Client: The site I want to cover on the proteasome subunit beta from Enterobacterales poses a mixed chemical problem. Greasy residues, M59, L64, L76, P77 and F79, lie close to the acids E60, D63 and E74, so a binder has to bury oil and answer negative charge on one small surface. The target chain is this.
Target: MTTVAWDGKTLASDTQASTGDVVCSRNEQKIYTAPSSGWEVYGDKILAIGCSGDCGAEMELQDLMANGMTYATEFLPTFGFSAIAIIGAGRAYVISKKEGDTRANISLQVEPYAIGSGGLIARTAMRCGKDAREAVQVAIEMDCYSGGNVDSFTIDQPAFIIVRKD
My starting binder is a nanobody, numbered like the target straight along the chain.
Starting binder: QVQLAESGGGLVQPGGSLRLSCSASGGSGSLTAAGWYRQAPGKQRELVASIYISVGGYTNYADSVKGRFTISRDNVEKRVYLEMNNLKPEDTAVYYCNARFGNKAYWGQGTQVTVSS

In silico complex, binder last:
Amino acid sequence: MTTVAWDGKTLASDTQASTGDVVCSRNEQKIYTAPSSGWEVYGDKILAIGCSGDCGAEMELQDLMANGMTYATEFLPTFGFSAIAIIGAGRAYVISKKEGDTRANISLQVEPYAIGSGGLIARTAMRCGKDAREAVQVAIEMDCYSGGNVDSFTIDQPAFIIVRKD
Amino acid sequence: QVQLAESGGGLVQPGGSLRLSCSASGGSGSLTAAGWYRQAPGKQRELVASIYISVGGYTNYADSVKGRFTISRDNVEKRVYLEMNNLKPEDTAVYYCNARFGNKAYWGQGTQVTVSS
Repeated sequence: MTTVAWDGKTLASDTQASTGDVVCSRNEQKIYTAPSSGWEVYGDKILAIGCSGDCGAEMELQDLMANGMTYATEFLPTFGFSAIAIIGAGRAYVISKKEGDTRANISLQVEPYAIGSGGLIARTAMRCGKDAREAVQVAIEMDCYSGGNVDSFTIDQPAFIIVRKD
Repeated sequence: QVQLAESGGGLVQPGGSLRLSCSASGGSGSLTAAGWYRQAPGKQRELVASIYISVGGYTNYADSVKGRFTISRDNVEKRVYLEMNNLKPEDTAVYYCNARFGNKAYWGQGTQVTVSS
């Protein structure tokens, strides 16, 4: 159970993991940034992803993007998930797959969007003027399956590049 | 075209062990991910175990088999294994291998596992 929100500049998520109605962690990573070797979807370089859905889907998605993901790419027929994959300012892919399917639905998203159990709450908050971090905070307060802290990835070119070290 | 064949199924008493093998032939490409799935009569196919090779060999198990089953692979031979220990009657099913080479995933035809006294 998860909230991931994208406002066109910032990708944000909660950090709670739960088993049933029991909180297992308040420091679960849900946002992943591309390695130096890179991630690609439809030939576009992916900067970061945020995932919601079955545990382990984020690892399969990272693996497929590392090899260059296209419409013909086949997943194992295991996980159902949704993901937001950041291309650049105002541009993301929304990737979704039903449990049991081998193909994902991949669509370009140019407006604010959110996924997960708190996704509708976060989308509504952004429609009302909140940014992605604020929208996730609202979802944490209202969705019992979202919680912990707010993690984020912001497209802030110079500061981000300088901070990352080899 | 890659073709997958499962082996190692059979009849075993409760508490016993089996080792399933999934072998790939044809095609050329690196094994990037694999999983074992099972389907009992009248039930939906379910994940048993999976392994994602390009991300450091990350493994995932169904709760019902965790601690009893182990997925592994041999990169050189392009094989996937499922070690099944402490087998229970509820583990009775047809077991299927699904393996991805590059961007394409393939199914095997399945092997029967029966756990009965």

Consultant: In the starting pose, the binder's Y52 and A33 lie against the target's L76, its Y58 covers G56 and M59, and its R100 forms salt bridges with E60 and D63. The CDR3 residues N103 and A105 bond to E74 through their backbones. Bear in mind that both the structures and the shifts in binding we discuss are computed forecasts; nobody has measured them.

Client: Start with Y52 in CDR2, which packs on the target's E60, L76 and F79. If the Y52D variant were made, would it be predicted to lose grip on the target?

Consultant: Yes, its grip is predicted to loosen, and by a large margin, so the starting design stays the running best. The prediction doesn't settle on a dependable pose, so there are no new contacts to read. A likely reason is that D52 swaps a broad aromatic ring for a small negative charge beside the target's own acids.

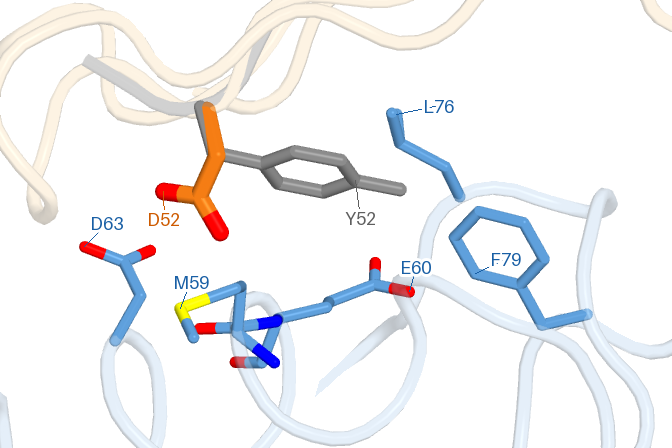
Close-up of Y52D laid onto the earlier design's pose, with the old side chain gray, the new one orange and the target's M59, E60, D63, L76 and F79 blue. Dashes in these pictures mark polar contacts in a single prediction; the text follows the consensus of the predictions, so the two can differ.

Client: Next is A34 in CDR1, which only grazes the target's L76. Is the predicted interaction with the target likely to be reinforced by A34F?

Consultant: No, it is likely undermined, again by a large margin in the prediction, and the starting design remains the running best. This variant has no trustworthy pose either. F34 is far bulkier than alanine, and the likely trouble is a lack of room for it.

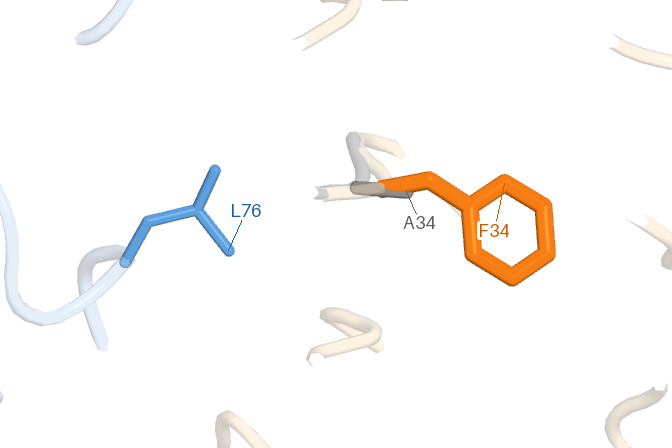
Close-up of A34F laid onto the earlier design's pose, with the target's L76.

Client: Y58, in CDR2, lies against the target's G56 and M59. Suppose Y58N were introduced into the binder. What would happen to its predicted binding?

Consultant: It would probably weaken, a plain loss though not among the largest, and the starting design is kept. The placement of N58 is too uncertain to list contacts. Asparagine is smaller and polar, so it probably can't replace the cover that an aromatic ring gives M59.

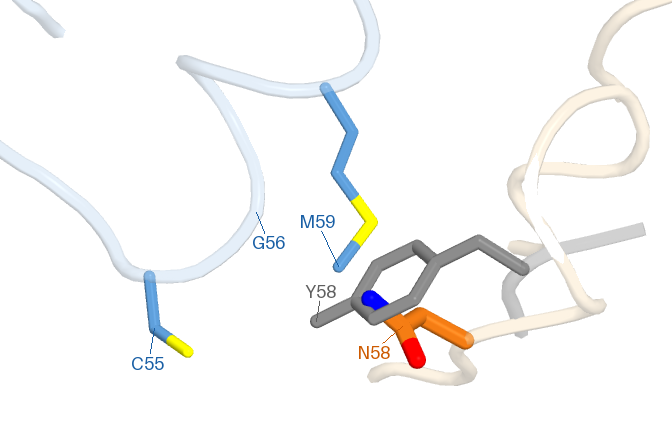
Close-up of Y58N, with the target's C55, G56 and M59.

Client: A105, in CDR3, bonds to the target's E74 through its backbone, while its side chain adds little. Will A105L let the binder engage the target more strongly, as far as the predictions go?

Consultant: Yes, more strongly, and the predicted gain is large. A105L becomes the running best, and later swaps build on it. L105 keeps the backbone bond to E74 and now also packs on E74 and T102. Elsewhere, the binder's N60 reaches F79 and its R100 bonds to the backbone of E74, while S54 no longer packs on D63. The larger nonpolar side chain probably fills space that alanine left open.

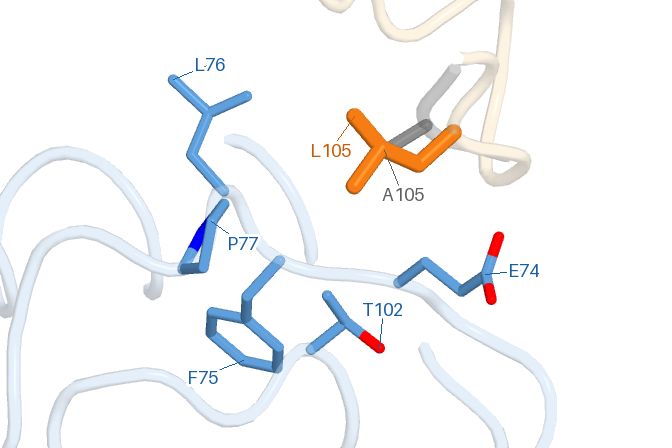
Close-up of A105L, with the target's E74, F75, L76, P77 and T102.

Client: S28, in CDR1, has no steady contact with the target. I'm curious, and would appreciate your insight, about whether S28T leaves the target bound more firmly than the running best does in the predictions.

Consultant: No, just as firmly, so the running best is unchanged. T28 finds no steady contact either. The swap is a small one between similar side chains away from the interface, which probably explains why the prediction hardly responds.

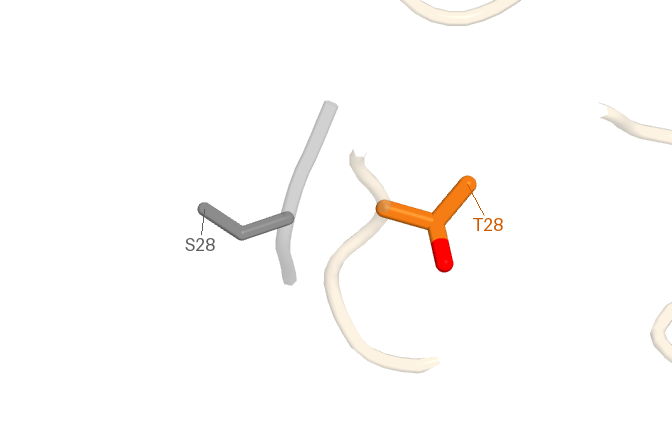
Close-up of S28T, where no target residue is close enough to be drawn.

Client: Back to position 105, where L105 now holds E74 through its backbone and packs on the target's E74 and T102. Does L105F make this binder a better binder, by prediction?

Consultant: No, a much worse one by prediction, so L105 stays. F105 keeps the backbone bond and packs on E74, F75 and L76, but leaves T102. Around it, the binder's S50 bonds to T78 and N60 packs there, while R100 loses its salt bridge with D63, S54 its hydrogen bond to D63, and W107 its packing on P77. The bulkier ring may disturb its neighbours, at a cost that its own new contacts don't repay.

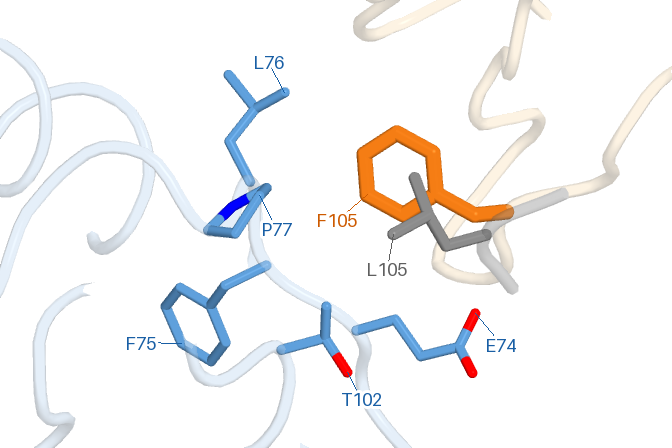
Close-up of L105F, with the target's E74, F75, L76, P77 and T102.

Client: Y52 still packs on the target's E60, L76 and F79. If the Y52E variant were made, would it be expected to lose grip on the target?

Consultant: Yes, its grip is expected to loosen, by a large margin, and the running best stands. E52 still touches E60 but gives up L76 and F79, and it puts a negative charge close to both E60 and D63. Repulsion between like charges is the probable reason, along with the lost aromatic surface.

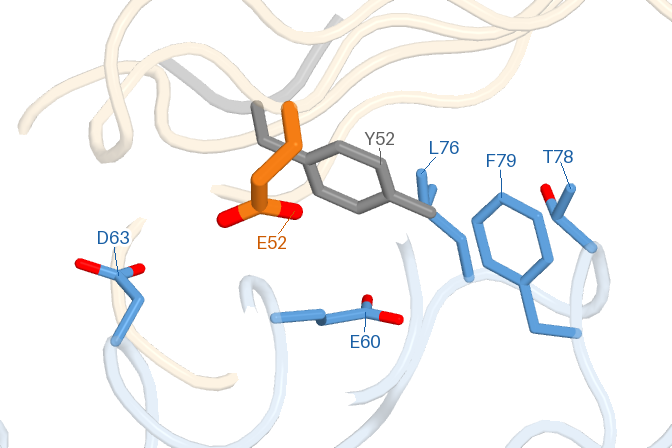
Close-up of Y52E, with the target's E60, D63, L76, T78 and F79.

Client: Then take the charge away and keep the residue small. Is the predicted interaction likely to be reinforced by Y52S, given those same tyrosine contacts with E60, L76 and F79?

Consultant: No, likely undermined, a plain predicted loss, and Y52 remains in the running best. S52 has no steady contact with the target, and the binder's R100 loses its salt bridge with D63. Serine carries no charge, so repulsion can't be the cause here; it is probably just too small to cover the greasy patch.

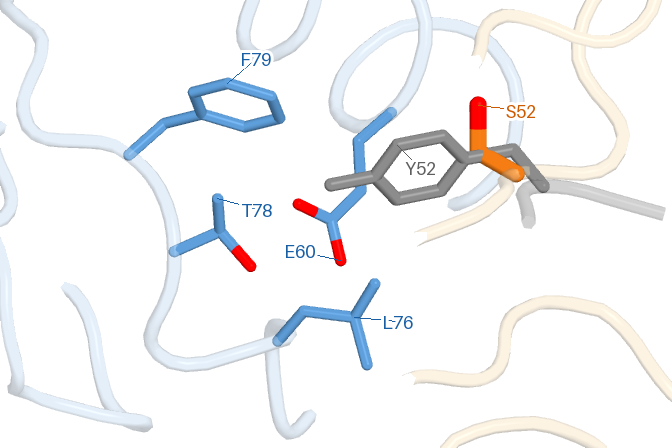
Close-up of Y52S, with the target's E60, L76, T78 and F79.

Client: A33, in CDR1, packs on the target's L76. Suppose A33M were introduced into the binder. What would happen to its predicted binding?

Consultant: It would probably weaken, plainly so, and the running best keeps A33. M33 still packs on L76. Nearby, the binder's T32 gains N67 and Y52 gains M59 and D63, but Y52 and N60 both let go of F79 and L105 lets go of T102. The longer side chain may be pushing its neighbours out of place.

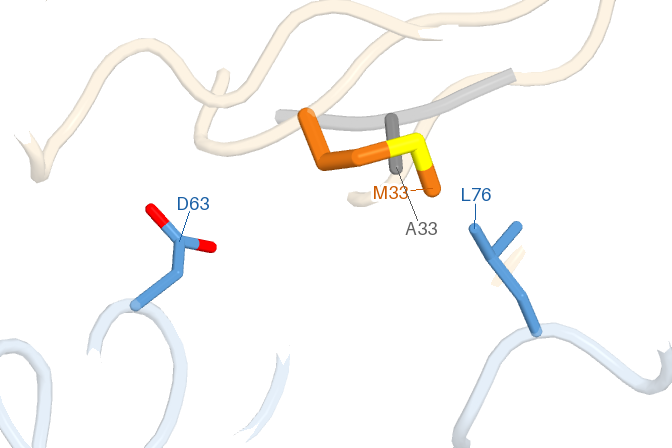
Close-up of A33M, with the target's D63 and L76.

Client: T32, also in CDR1, only skims the target's D63. Will T32K let the binder engage the target more strongly in the predictions?

Consultant: No, less strongly, a plain predicted loss, so T32 stays. A positive charge near an acid sounds promising, yet K32 makes only slight contact with D63 and N67 and forms no salt bridge. The binder's Y58 gains C55, while R100 loses its bond to the backbone of E74. That lost bond may matter, but the contacts don't fully explain the result.

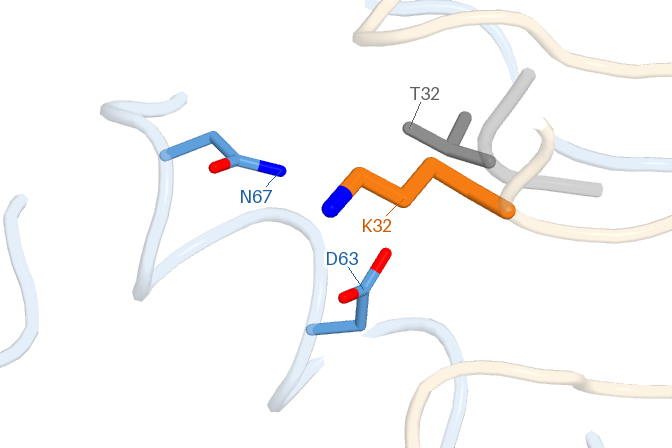
Close-up of T32K, with the target's D63 and N67.

Client: N98, in CDR3, lightly touches the target's L76 and P77. I'd value your view on whether N98Q is predicted to leave the target bound more firmly than the running best does.

Consultant: No, far less firmly by prediction, and N98 is kept. No reliable pose emerges, so the contacts can't say why. Glutamine has the same amide group on a longer side chain, so length, rather than a change of chemistry, is the likelier culprit.

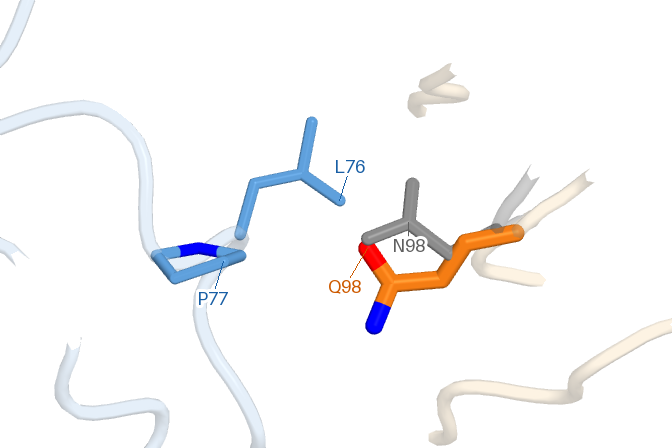
Close-up of N98Q, with the target's L76 and P77.

Client: K104, in CDR3, makes slight contact with the target's E74. Does K104N make this binder a better binder, by prediction?

Consultant: No, a worse one, plainly so in the prediction, and the running best doesn't change. N104 still sits lightly by E74, so the contact looks much the same. What has gone is the positive charge beside an acid, which is the probable reason.

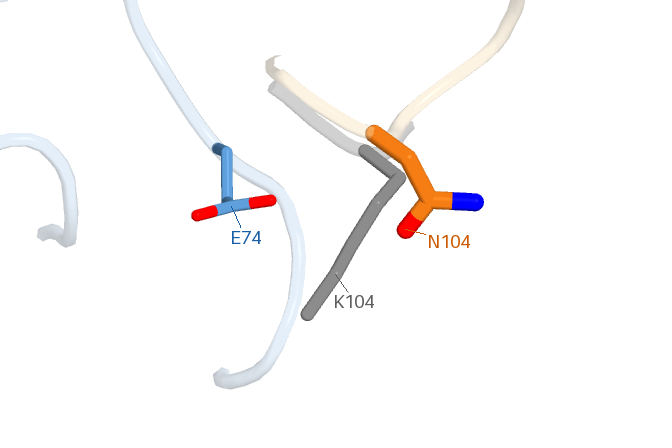
Close-up of K104N, with the target's E74.

Client: N103, in CDR3, shares a backbone-to-backbone bond with the target's E74, while its side chain bonds to the backbone of G68 and packs on T73. If the N103H variant were made, would it be predicted to lose grip on the target?

Consultant: No, its grip is predicted to tighten, a plain gain. N103H joins A105L in the new running best. H103 keeps the backbone pairing with E74, packs on L64, N67 and T73, and bonds to T73, giving up the bond to G68. Elsewhere, Y52 loses F79. The larger ring, which can both pack and hydrogen bond, probably suits this mixed spot better.

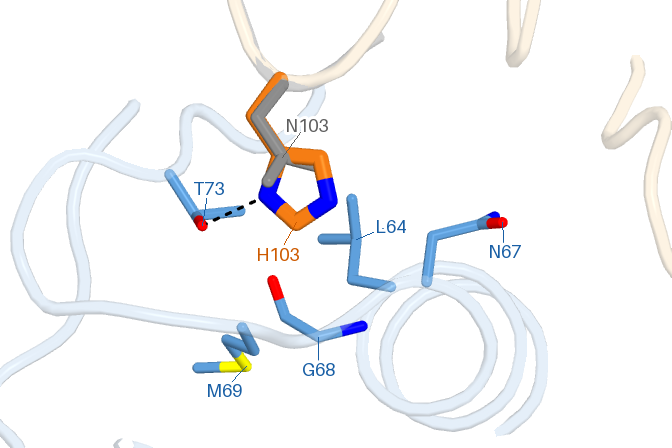
Close-up of N103H, with the target's L64, N67, G68, M69 and T73.

Client: A33 still packs on the target's L76. Is the predicted interaction likely to be reinforced by A33L on this new background?

Consultant: No, likely undermined, by a large predicted margin, so A33 stays. L33 also packs on L76, and the binder's Y52 gains M59, but L105 loses T102. As L76 stays covered, the loss probably comes from the added bulk, though these contacts don't show how.

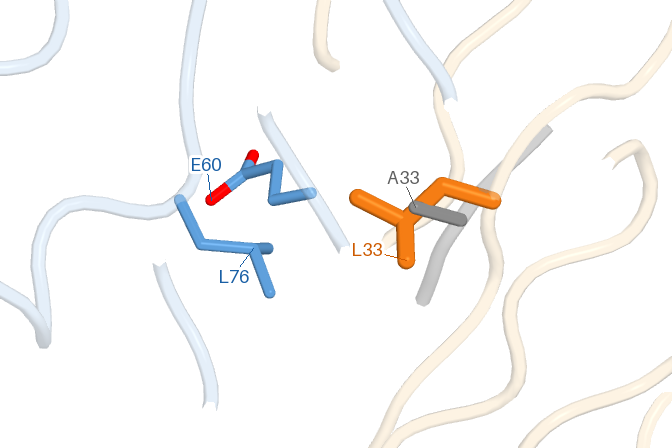
Close-up of A33L, with the target's E60 and L76.

Client: In the running best, Y52 packs on the target's E60 and L76. Suppose Y52W were introduced into the binder. What would happen to its predicted binding?

Consultant: It would likely improve, a plain predicted gain, and Y52W is carried forward with A105L and N103H. W52 packs on E60, L76, T78 and F79 and hydrogen bonds to E60. The binder's S50 now bonds to and packs on T78, and Y58 reaches F79, while W107 leaves P77. Tryptophan probably helps by offering a larger aromatic surface that can still hydrogen bond and carries no charge.

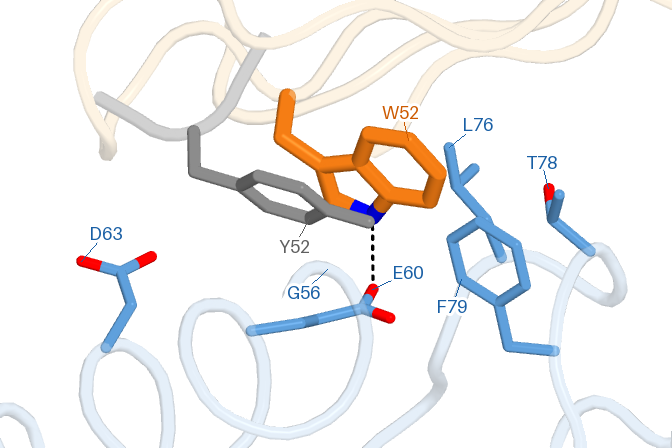
Close-up of Y52W, with the target's G56, E60, D63, L76, T78 and F79.

Client: A34 still only brushes the target's L76. Will A34S let the binder engage the target more strongly, by prediction?

Consultant: No, about as strongly, so A34 stays in the running best. S34 brushes L76 just as lightly. Serine is nearly as small as alanine, which probably explains why so little changes.

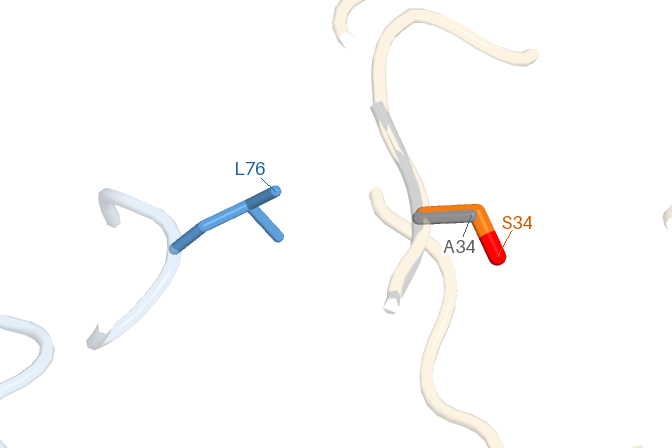
Close-up of A34S, with the target's L76.

Client: Which design stands as the overall best, then?

Consultant: The one carrying A105L, N103H and Y52W, predicted to bind far better than the starting design.
Final binder: QVQLAESGGGLVQPGGSLRLSCSASGGSGSLTAAGWYRQAPGKQRELVASIWISVGGYTNYADSVKGRFTISRDNVEKRVYLEMNNLKPEDTAVYYCNARFGHKLYWGQGTQVTVSS

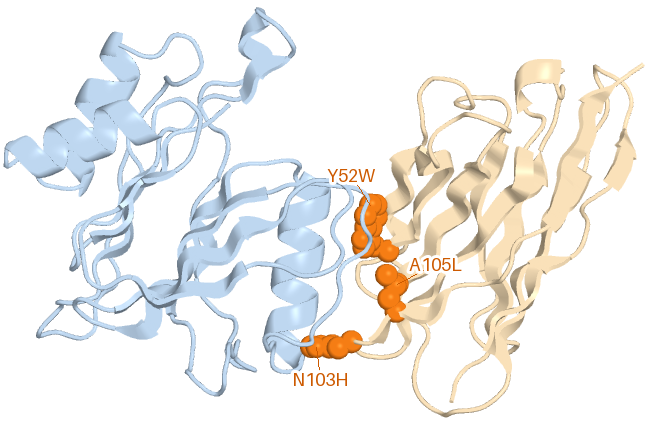
The whole final complex, target pale blue and binder pale orange, with the side chains that differ from the start as orange spheres.

Client: What does this target want from a binder?

Consultant: The predictions favor a large, uncharged aromatic at position 52, over the target's E60, L76 and F79: tryptophan ahead of tyrosine, with serine and both acids worse. They favor keeping Y58 over G56 and M59, where asparagine falls short. In CDR3, they favor leucine at 105, since alanine leaves contact unused and phenylalanine does badly, and histidine at 103, where it meets L64, N67 and T73.

Client: And the charges and tight spots?

Consultant: Positive charge seems to suit the acids when it is well placed. K104 beside E74 outdoes asparagine, and R100 bridges to E60 in the final pose, though no swap tests R100 itself. T32K warns that a lysine merely near D63 isn't enough. Keep 33 and 34 small: methionine and leucine hurt at 33, phenylalanine at 34, while serine at 34 is tolerated. Leave N98 alone, as even one step longer is predicted to cost a lot. Above all, avoid negative charge facing E60 and D63, and avoid bulk where the binder already sits close.